# Minibinder swaps against a Bacteroidota LytTR-type domain

A tyrosine on one of the target's strands marked this site, beside a leucine and a phenylalanine, with a loop arginine nearby. The target was an HTH LytTR-type domain-containing protein from Bacteroidota, and the 94-residue minibinder met it with helices 2 and 3. All structures and binding effects described here were computed, not measured.

Target sequence: MNIENFCTAEHGYLEFRFQRIKIPISQIIMLQADCNYTHVYLKDGKHYLFARTIKFFEYMLKEYNFERIHKTYMINCSHIRNYDSKSQNLILSDNLKATISRRRKCQLRGQISCLN

Starting design, the first lead: SEGARRLARFKSAAERFKELAAEIKKSAKTKEQKKLAKELEEEVNMLAKNIAGADPDNEMVVNAVQNQLDDSRYMLRTYVEKYGQRHLLHYLRN

Co-folded model of the target and the binder:
């Protein structure tokens, strides 16, 4: 949605102007789709729920180091900590876990090979 | 419940927003206005869907829907003011 700048992702902050929410993008670990809603998980257990699809956030964060690794997960690549090939799970900051599809694993091949 | 009362108020507002989006669509003349009118209609339709499906006992969901309502009001007001249609602002009153 591009109608005016009610949401911006500038200068390292994701900001919703009328909700008065300003999120440091570096603190976002991952996003998880939940029907028409998106969970946004930050460090230290902070958590937001937005009535926007994950596709909306994929667009808003396109210039930042995020990857859509599954139909339900988008992760901040700077928060990747480990990869469990048996479960197909990325281990993220704060021990959060996100499933990566086999097809999307190629997008992160260099980042996964550097783990350990 | 308090969540149910909030959602009922949101539903009433979203019905007025739908009427405004329809008026905007009818009056859109330029290519840009028609594009924005379509986006506004889609936004309000999604808001109405989320209001109808919201669990009134889930405060995070009710709050998320309230925030979406406020975003939709801002988007509609911005369009109306930008294109000189202030006679339509009554749709945005509570």
């Amino acid at each position: 949605m591009n109608i005016e700048n009610f949401c911006t992702a500038e200068h390292g902050y994701l900001e919703f102007r009328f909700q008065r929410i300003k999120i440091p993008i570096s603190q976002i670990i991952m996003l998880q789709a939940d029907c028409n809603y998106t969970h946004v998980y930050l460090k230290d257990g902070k958590h937001y729920l937005f009535a926007r699809t994950i596709k909306f956030f994929e667009y808003m964060l396109k210039e930042y180091n995020f990857e859509r690794i599954h139909k339900t997960y988008m992760i901040n690549c700077s928060h990747i900590r480990n990869y469990d090939s048996k479960s197909q799970n990325l281990i993220l900051s704060d021990n959060l876990k996100a499933t990566i599809s086999r097809r999307r694993k190629c997008q992160l091949r260099g980042q996964i090979s550097c783990l350990n | 419940s308090e969540g149910a009362r909030r959602l009922a108020r949101f539903k009433s507002a979203a019905e007025r927003f739908k009427e405004l989006a329809a008026e905007i669509k009818k009056s859109a003349k330029t290519k840009e206005q028609k594009k924005l009118a379509k986006e506004l209609e889609e936004e309000v339709n999604m808001l109405a869907k989320n209001i109808a499906g919201a669990d009134p006992d889930n405060e995070m969901v009710v709050n998320a829907v309230q925030n979406q309502l406020d975003d939709s009001r801002y988007m509609l007001r911005t369009y109306v003011e930008k294109y000189g249609q202030r006679h339509l602002l009554h749709y945005l009153r509570n």

## Helix 3 at the target's strands

The first mutant carried A64E, at a helix 3 alanine that rested against target Y37, L49 and F50. With this swap, the binder's predicted hold on the target loosened sharply, and the starting design stayed. The glutamate kept those neighbours and reached target A51, hydrogen bonding to its backbone. That bond probably could not repay the cost of crowding a charged group into a hydrophobic spot.

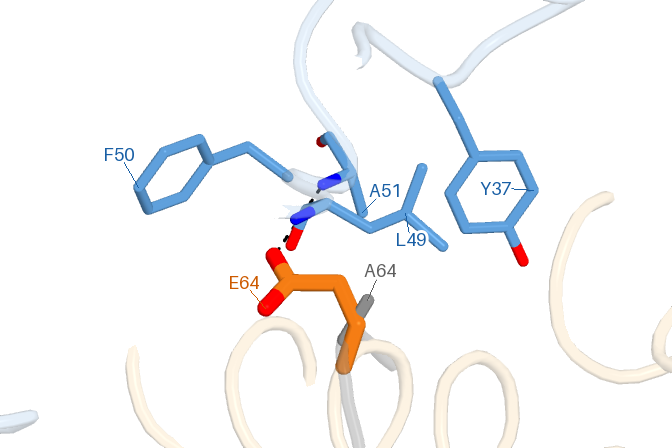
A64E is shown with the old side chain in gray, the new one in orange, and target Y37, L49, F50 and A51 in blue. Each close-up shows one of several predicted models, with close polar atoms joined by dashes; the discussion ignores those that don't recur across predictions.

V61S replaced a helix 3 valine that lay against target Y37. Here the swap lowered predicted binding greatly and was dropped. Serine still touched Y37, but binder N50 lost that ring and binder M75 lost target M1. A small polar side chain likely covered the aromatic surface less well than valine.

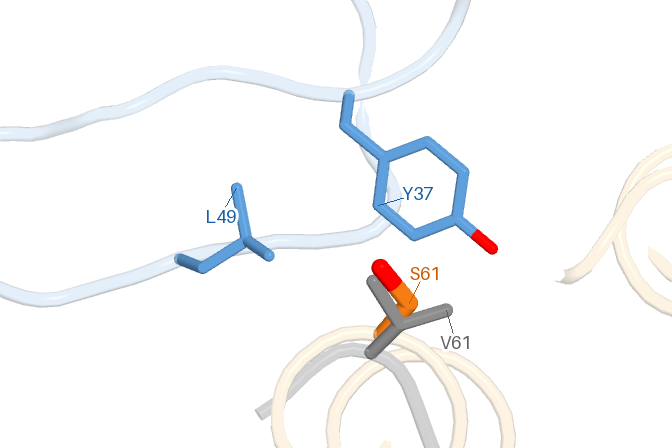
V61S is shown with target Y37 and L49.

## Helix 2 away from the target

N45D put a charge on a helix 2 position with no lasting target contact. The computed call for this swap was that binding was flat, so the current lead stood. Aspartate found no steady partner either, which probably explained why the charge mattered little.

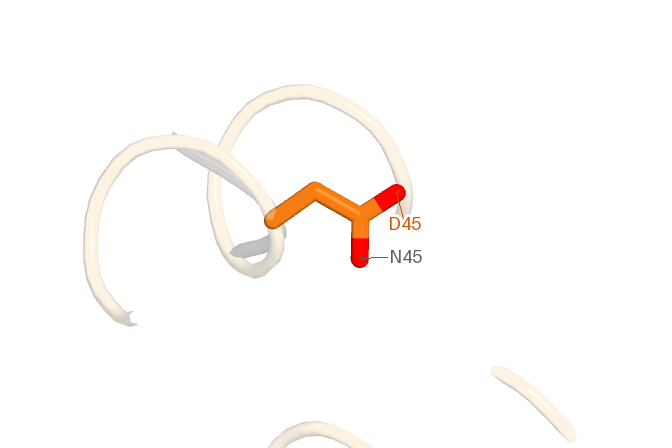
N45D is shown with no target residue near enough to draw.

## Helix 3 along target F18 and Q19

N67R lengthened a side chain that touched target Q19 and hydrogen bonded to it. When it was introduced into the current lead, modelled binding was essentially unchanged, and the swap was set aside. Arginine preserved both interactions and added a hydrogen bond to the backbone of target L49, while binder M75 left target M1. Restraining so flexible a side chain may have offset the new bond.

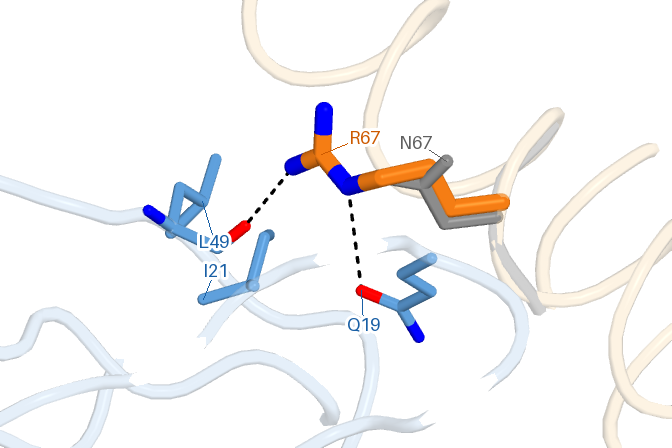
N67R is shown with target Q19, I21 and L49.

Y74H exchanged the tyrosine lying against target F18 for histidine. Predicted affinity for this mutant went up, and it became the current lead. Histidine still met F18, and binder M75 lost target M1, so the contacts did not explain the gain. A smaller, more polar side chain may simply have suited the position better.

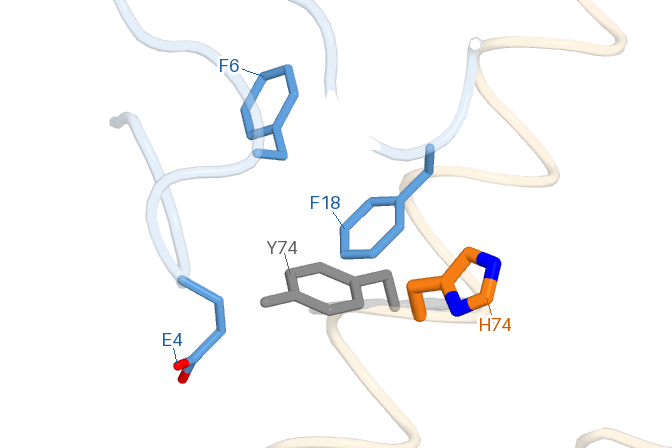
Y74H is shown with target E4, F6 and F18.

The next mutant, T78L, replaced a threonine that touched target E4. Its computed binding was on par with that of the current lead, which kept threonine. Leucine turned to target M1 and F18, and binder E39 came away from target I3. The mutant appeared to trade one set of contacts for another of similar worth.

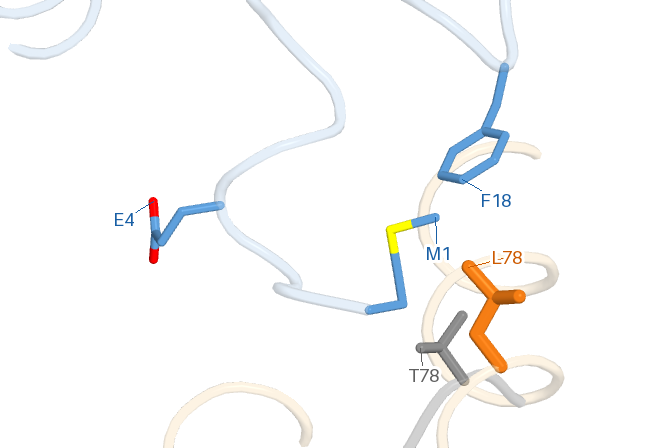
T78L is shown with target M1, E4 and F18.

N67G removed the asparagine side chain, which in the current lead only leaned on target Q19. With this swap, the binder's predicted hold tightened, and glycine was carried forward alongside H74. The binder's backbone now hydrogen bonded to Q19. Elsewhere, binder L36 gained target N2 and I3, while binder E39 lost I3. Clearing the side chain may have let Q19 approach the main chain, an opening that neither asparagine nor arginine offered.

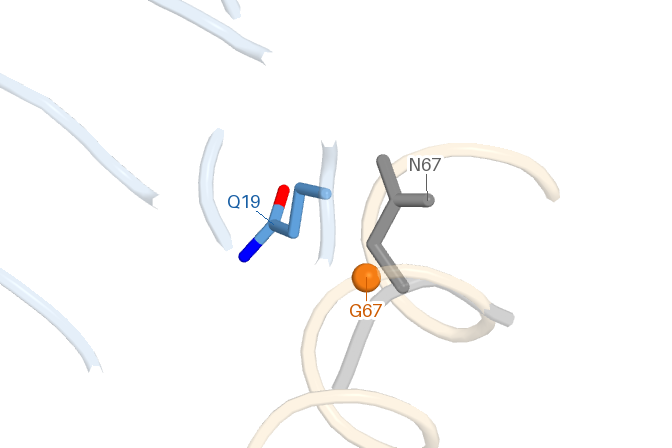
N67G is shown with target Q19.

## Helix 1

S27A took the hydroxyl off a serine that had no regular contact with the target. Here the swap kept predicted binding steady and was not retained. Alanine also stayed out of the interface, so its general preference for helices probably had little bearing on binding.

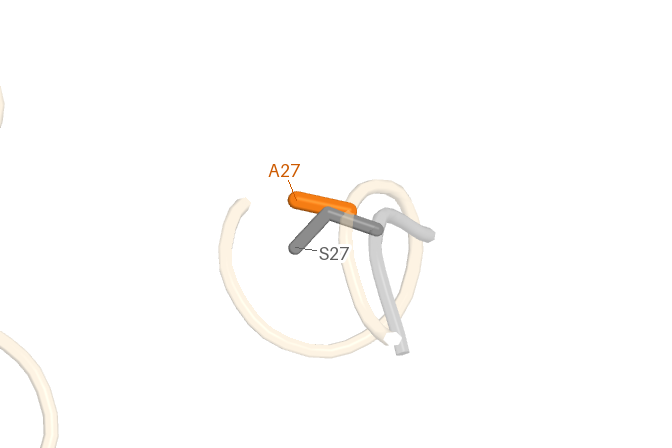
S27A is shown with no target residue within drawing distance.

## Helix 2 at the target's N-terminal loop

E39F put an aromatic ring in place of a glutamate that hydrogen bonded to the backbone of target N2. The prediction for this swap was flat, and glutamate stayed. Phenylalanine settled against target E4, while binder L36 lost target N2, binder L40 lost target I3, and binder D71 lost its salt bridge to target R52. The ring's packing may have balanced those losses.

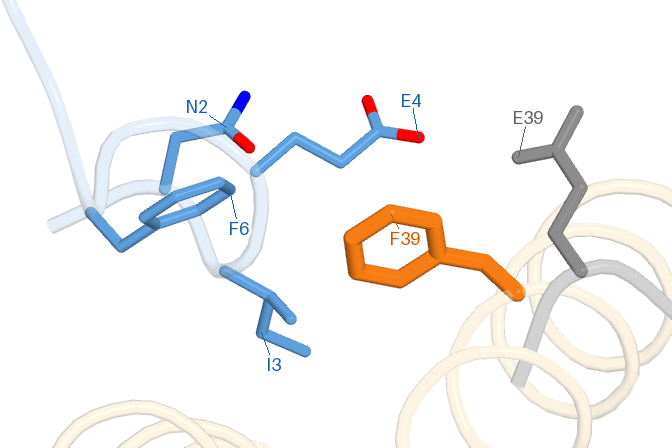
E39F is shown with target N2, I3, E4 and F6.

L40V shortened a leucine that sat against target I3. When it entered the current lead, expected binding was left much as before, so leucine remained. Valine only grazed I3, suggesting that close packing at this position contributed little.

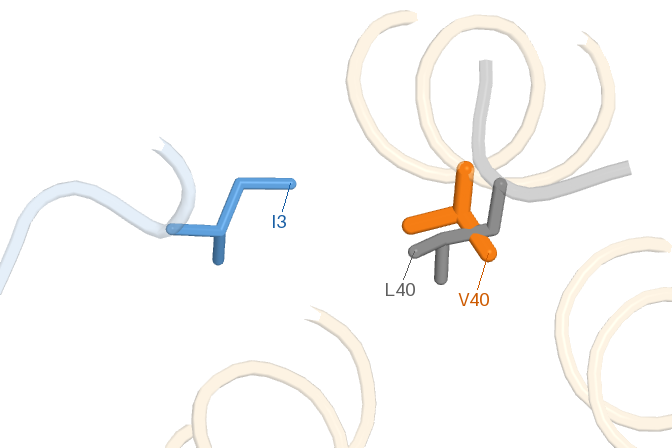
L40V is shown with target I3.

L36Q gave a polar side chain to the position covering target N2 and I3. Predicted affinity stayed about the same, and the mutant was not taken further. Glutamine kept only I3, perhaps because its methylene groups could partly stand in for leucine.

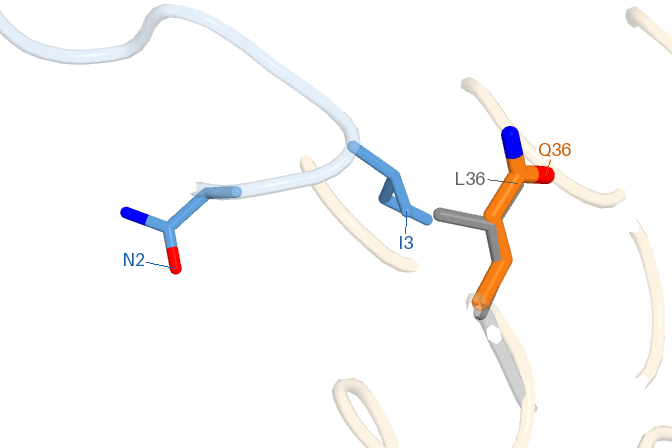
L36Q is shown with target N2 and I3.

## Helix 3 beside target F18

The H74E mutant placed an acid where histidine met target F18. Its modelled binding was on par with that of the current lead, and histidine stayed. Glutamate lay against F18 too. A ring therefore seemed unnecessary, consistent with a preference for polar residues smaller than tyrosine.

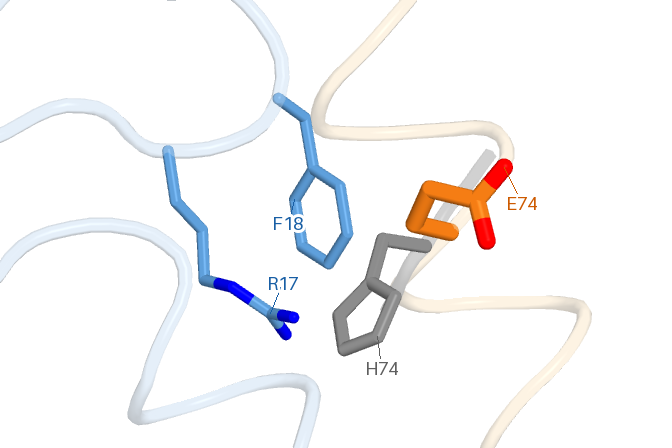
H74E is shown with target R17 and F18.

## Helices 2 and 3 around target Y37

N50L replaced the helix 2 asparagine that hydrogen bonded to target N36. With this swap, the predicted hold was essentially unchanged, and the current lead stood. Leucine nestled against target N36, Y37 and A51. Binder Q68 gained a hydrogen bond to target R52 and binder T78 reached target M1, while binder L36 lost target N2. The added contacts plausibly made up for the missing bond to N36.

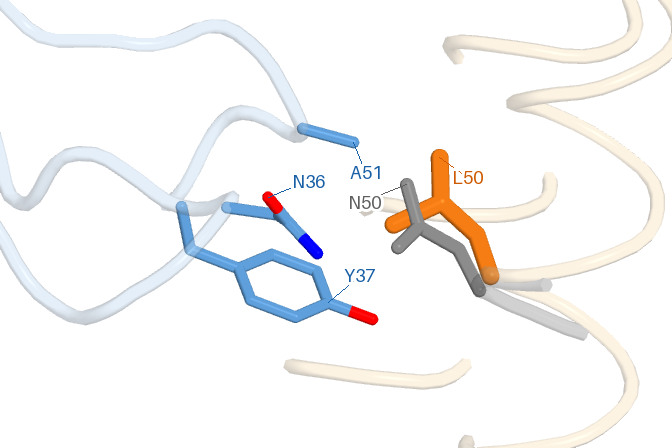
N50L is shown with target N36, Y37 and A51.

A64I put a branched hydrophobic residue where the helix 3 alanine met target Y37, L49 and F50. Here the swap lowered predicted binding severely and was discarded. The mutant could not be placed reliably on the target, so its contacts were unknown. Since both glutamate and isoleucine fared badly, lack of room was the likeliest shared cause.

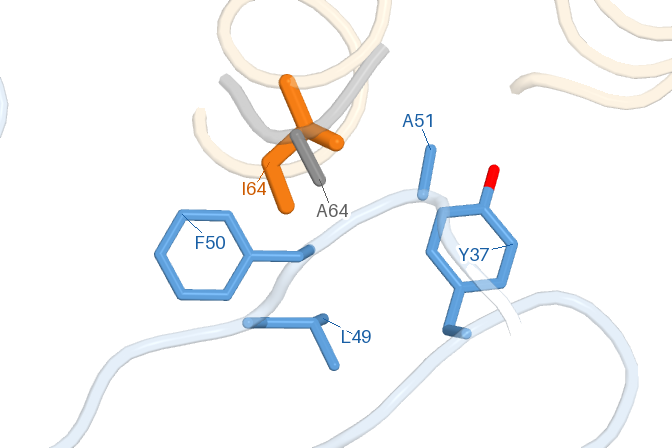
A64I is shown with target Y37, L49, F50 and A51.

## Helix 3 at target R52

D71E extended an aspartate that touched target F6 and Q19, hydrogen bonded to Q19 and formed a salt bridge with target R52. The computed call was that binding was flat, and aspartate was kept. Glutamate retained the F6 contact and both polar interactions, which probably explained the tolerance. Binder M46 gained target N36 and binder T78 gained target M1, whereas binder G67 lost its bond to Q19 and binder L36 lost target N2.

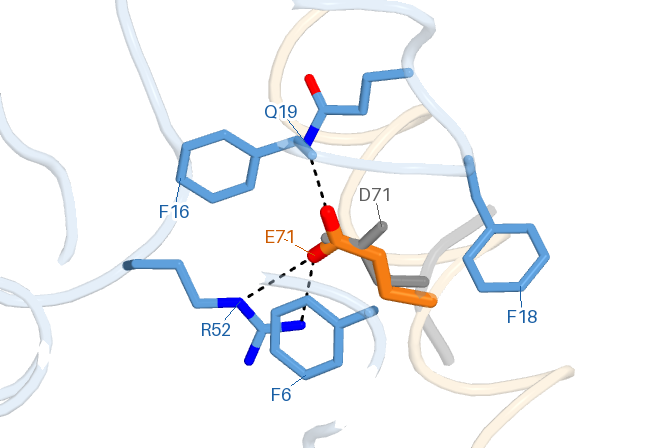
D71E is shown with target F6, F16, F18, Q19 and R52.

## Helices 2 and 3 around target I3

Y79W enlarged a helix 3 aromatic residue that rested on target I3. When it was introduced into the current lead, predicted binding hardly moved, so tyrosine stayed. Tryptophan made no persistent target contact, and binder L36 lost target N2, suggesting that neither lost contact was essential.

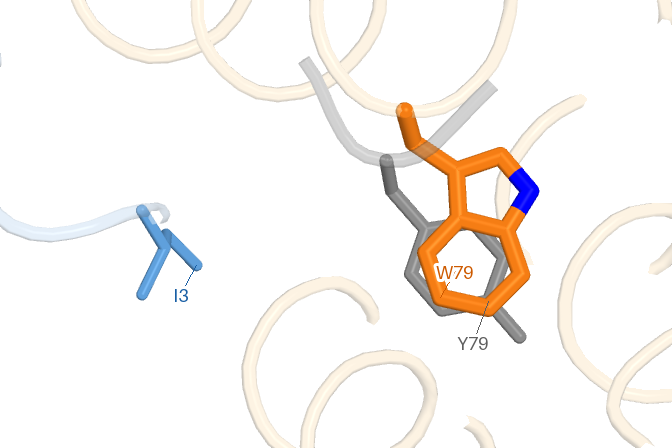
Y79W is shown with target I3.

The L36A mutant cut back the helix 2 leucine lying over target N2 and I3. Its expected binding was on par with that of the current lead, and it was not adopted. Alanine merely brushed I3. Together with the glutamine result, this implied that the position did not need a large hydrophobic side chain.

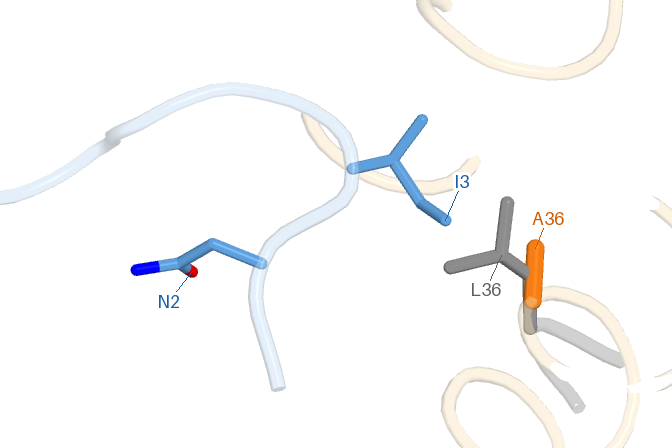
L36A is shown with target N2 and I3.

## The whole interface

The best design carried Y74H and N67G, and its predicted binding was far stronger than that of the starting design, with a confidently modelled interface.

Final sequence: SEGARRLARFKSAAERFKELAAEIKKSAKTKEQKKLAKELEEEVNMLAKNIAGADPDNEMVVNAVQGQLDDSRHMLRTYVEKYGQRHLLHYLRN

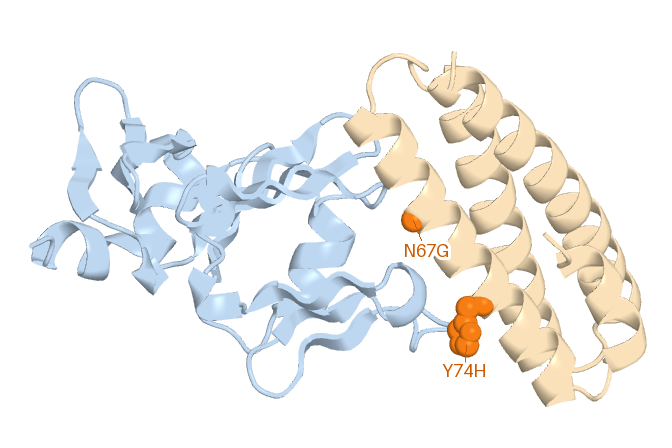
The final complex is shown with the target in pale blue, the binder in pale orange, and the swaps N67G and Y74H marked by orange spheres.

The predictions favored a close hydrophobic fit between helix 3 and target Y37, L49 and F50, with a small alanine at binder position 64 and a nonpolar valine at 61. Further along that helix, they favored glycine at 67, whose backbone bonded to target Q19, and histidine or glutamate over tyrosine at 74, beside target F18. Either acid served at binder position 71, linking target Q19 and R52, although no uncharged residue was tried there.

Binder positions 36, 39, 40, 78 and 79, near the target's N-terminal loop, tolerated the individual swaps tried without predicted gain, as did position 50 and the noncontacting positions 27 and 45. What the predictions argued against was extra bulk at 64, whether charged or hydrophobic, and a small polar residue in place of the valine at 61.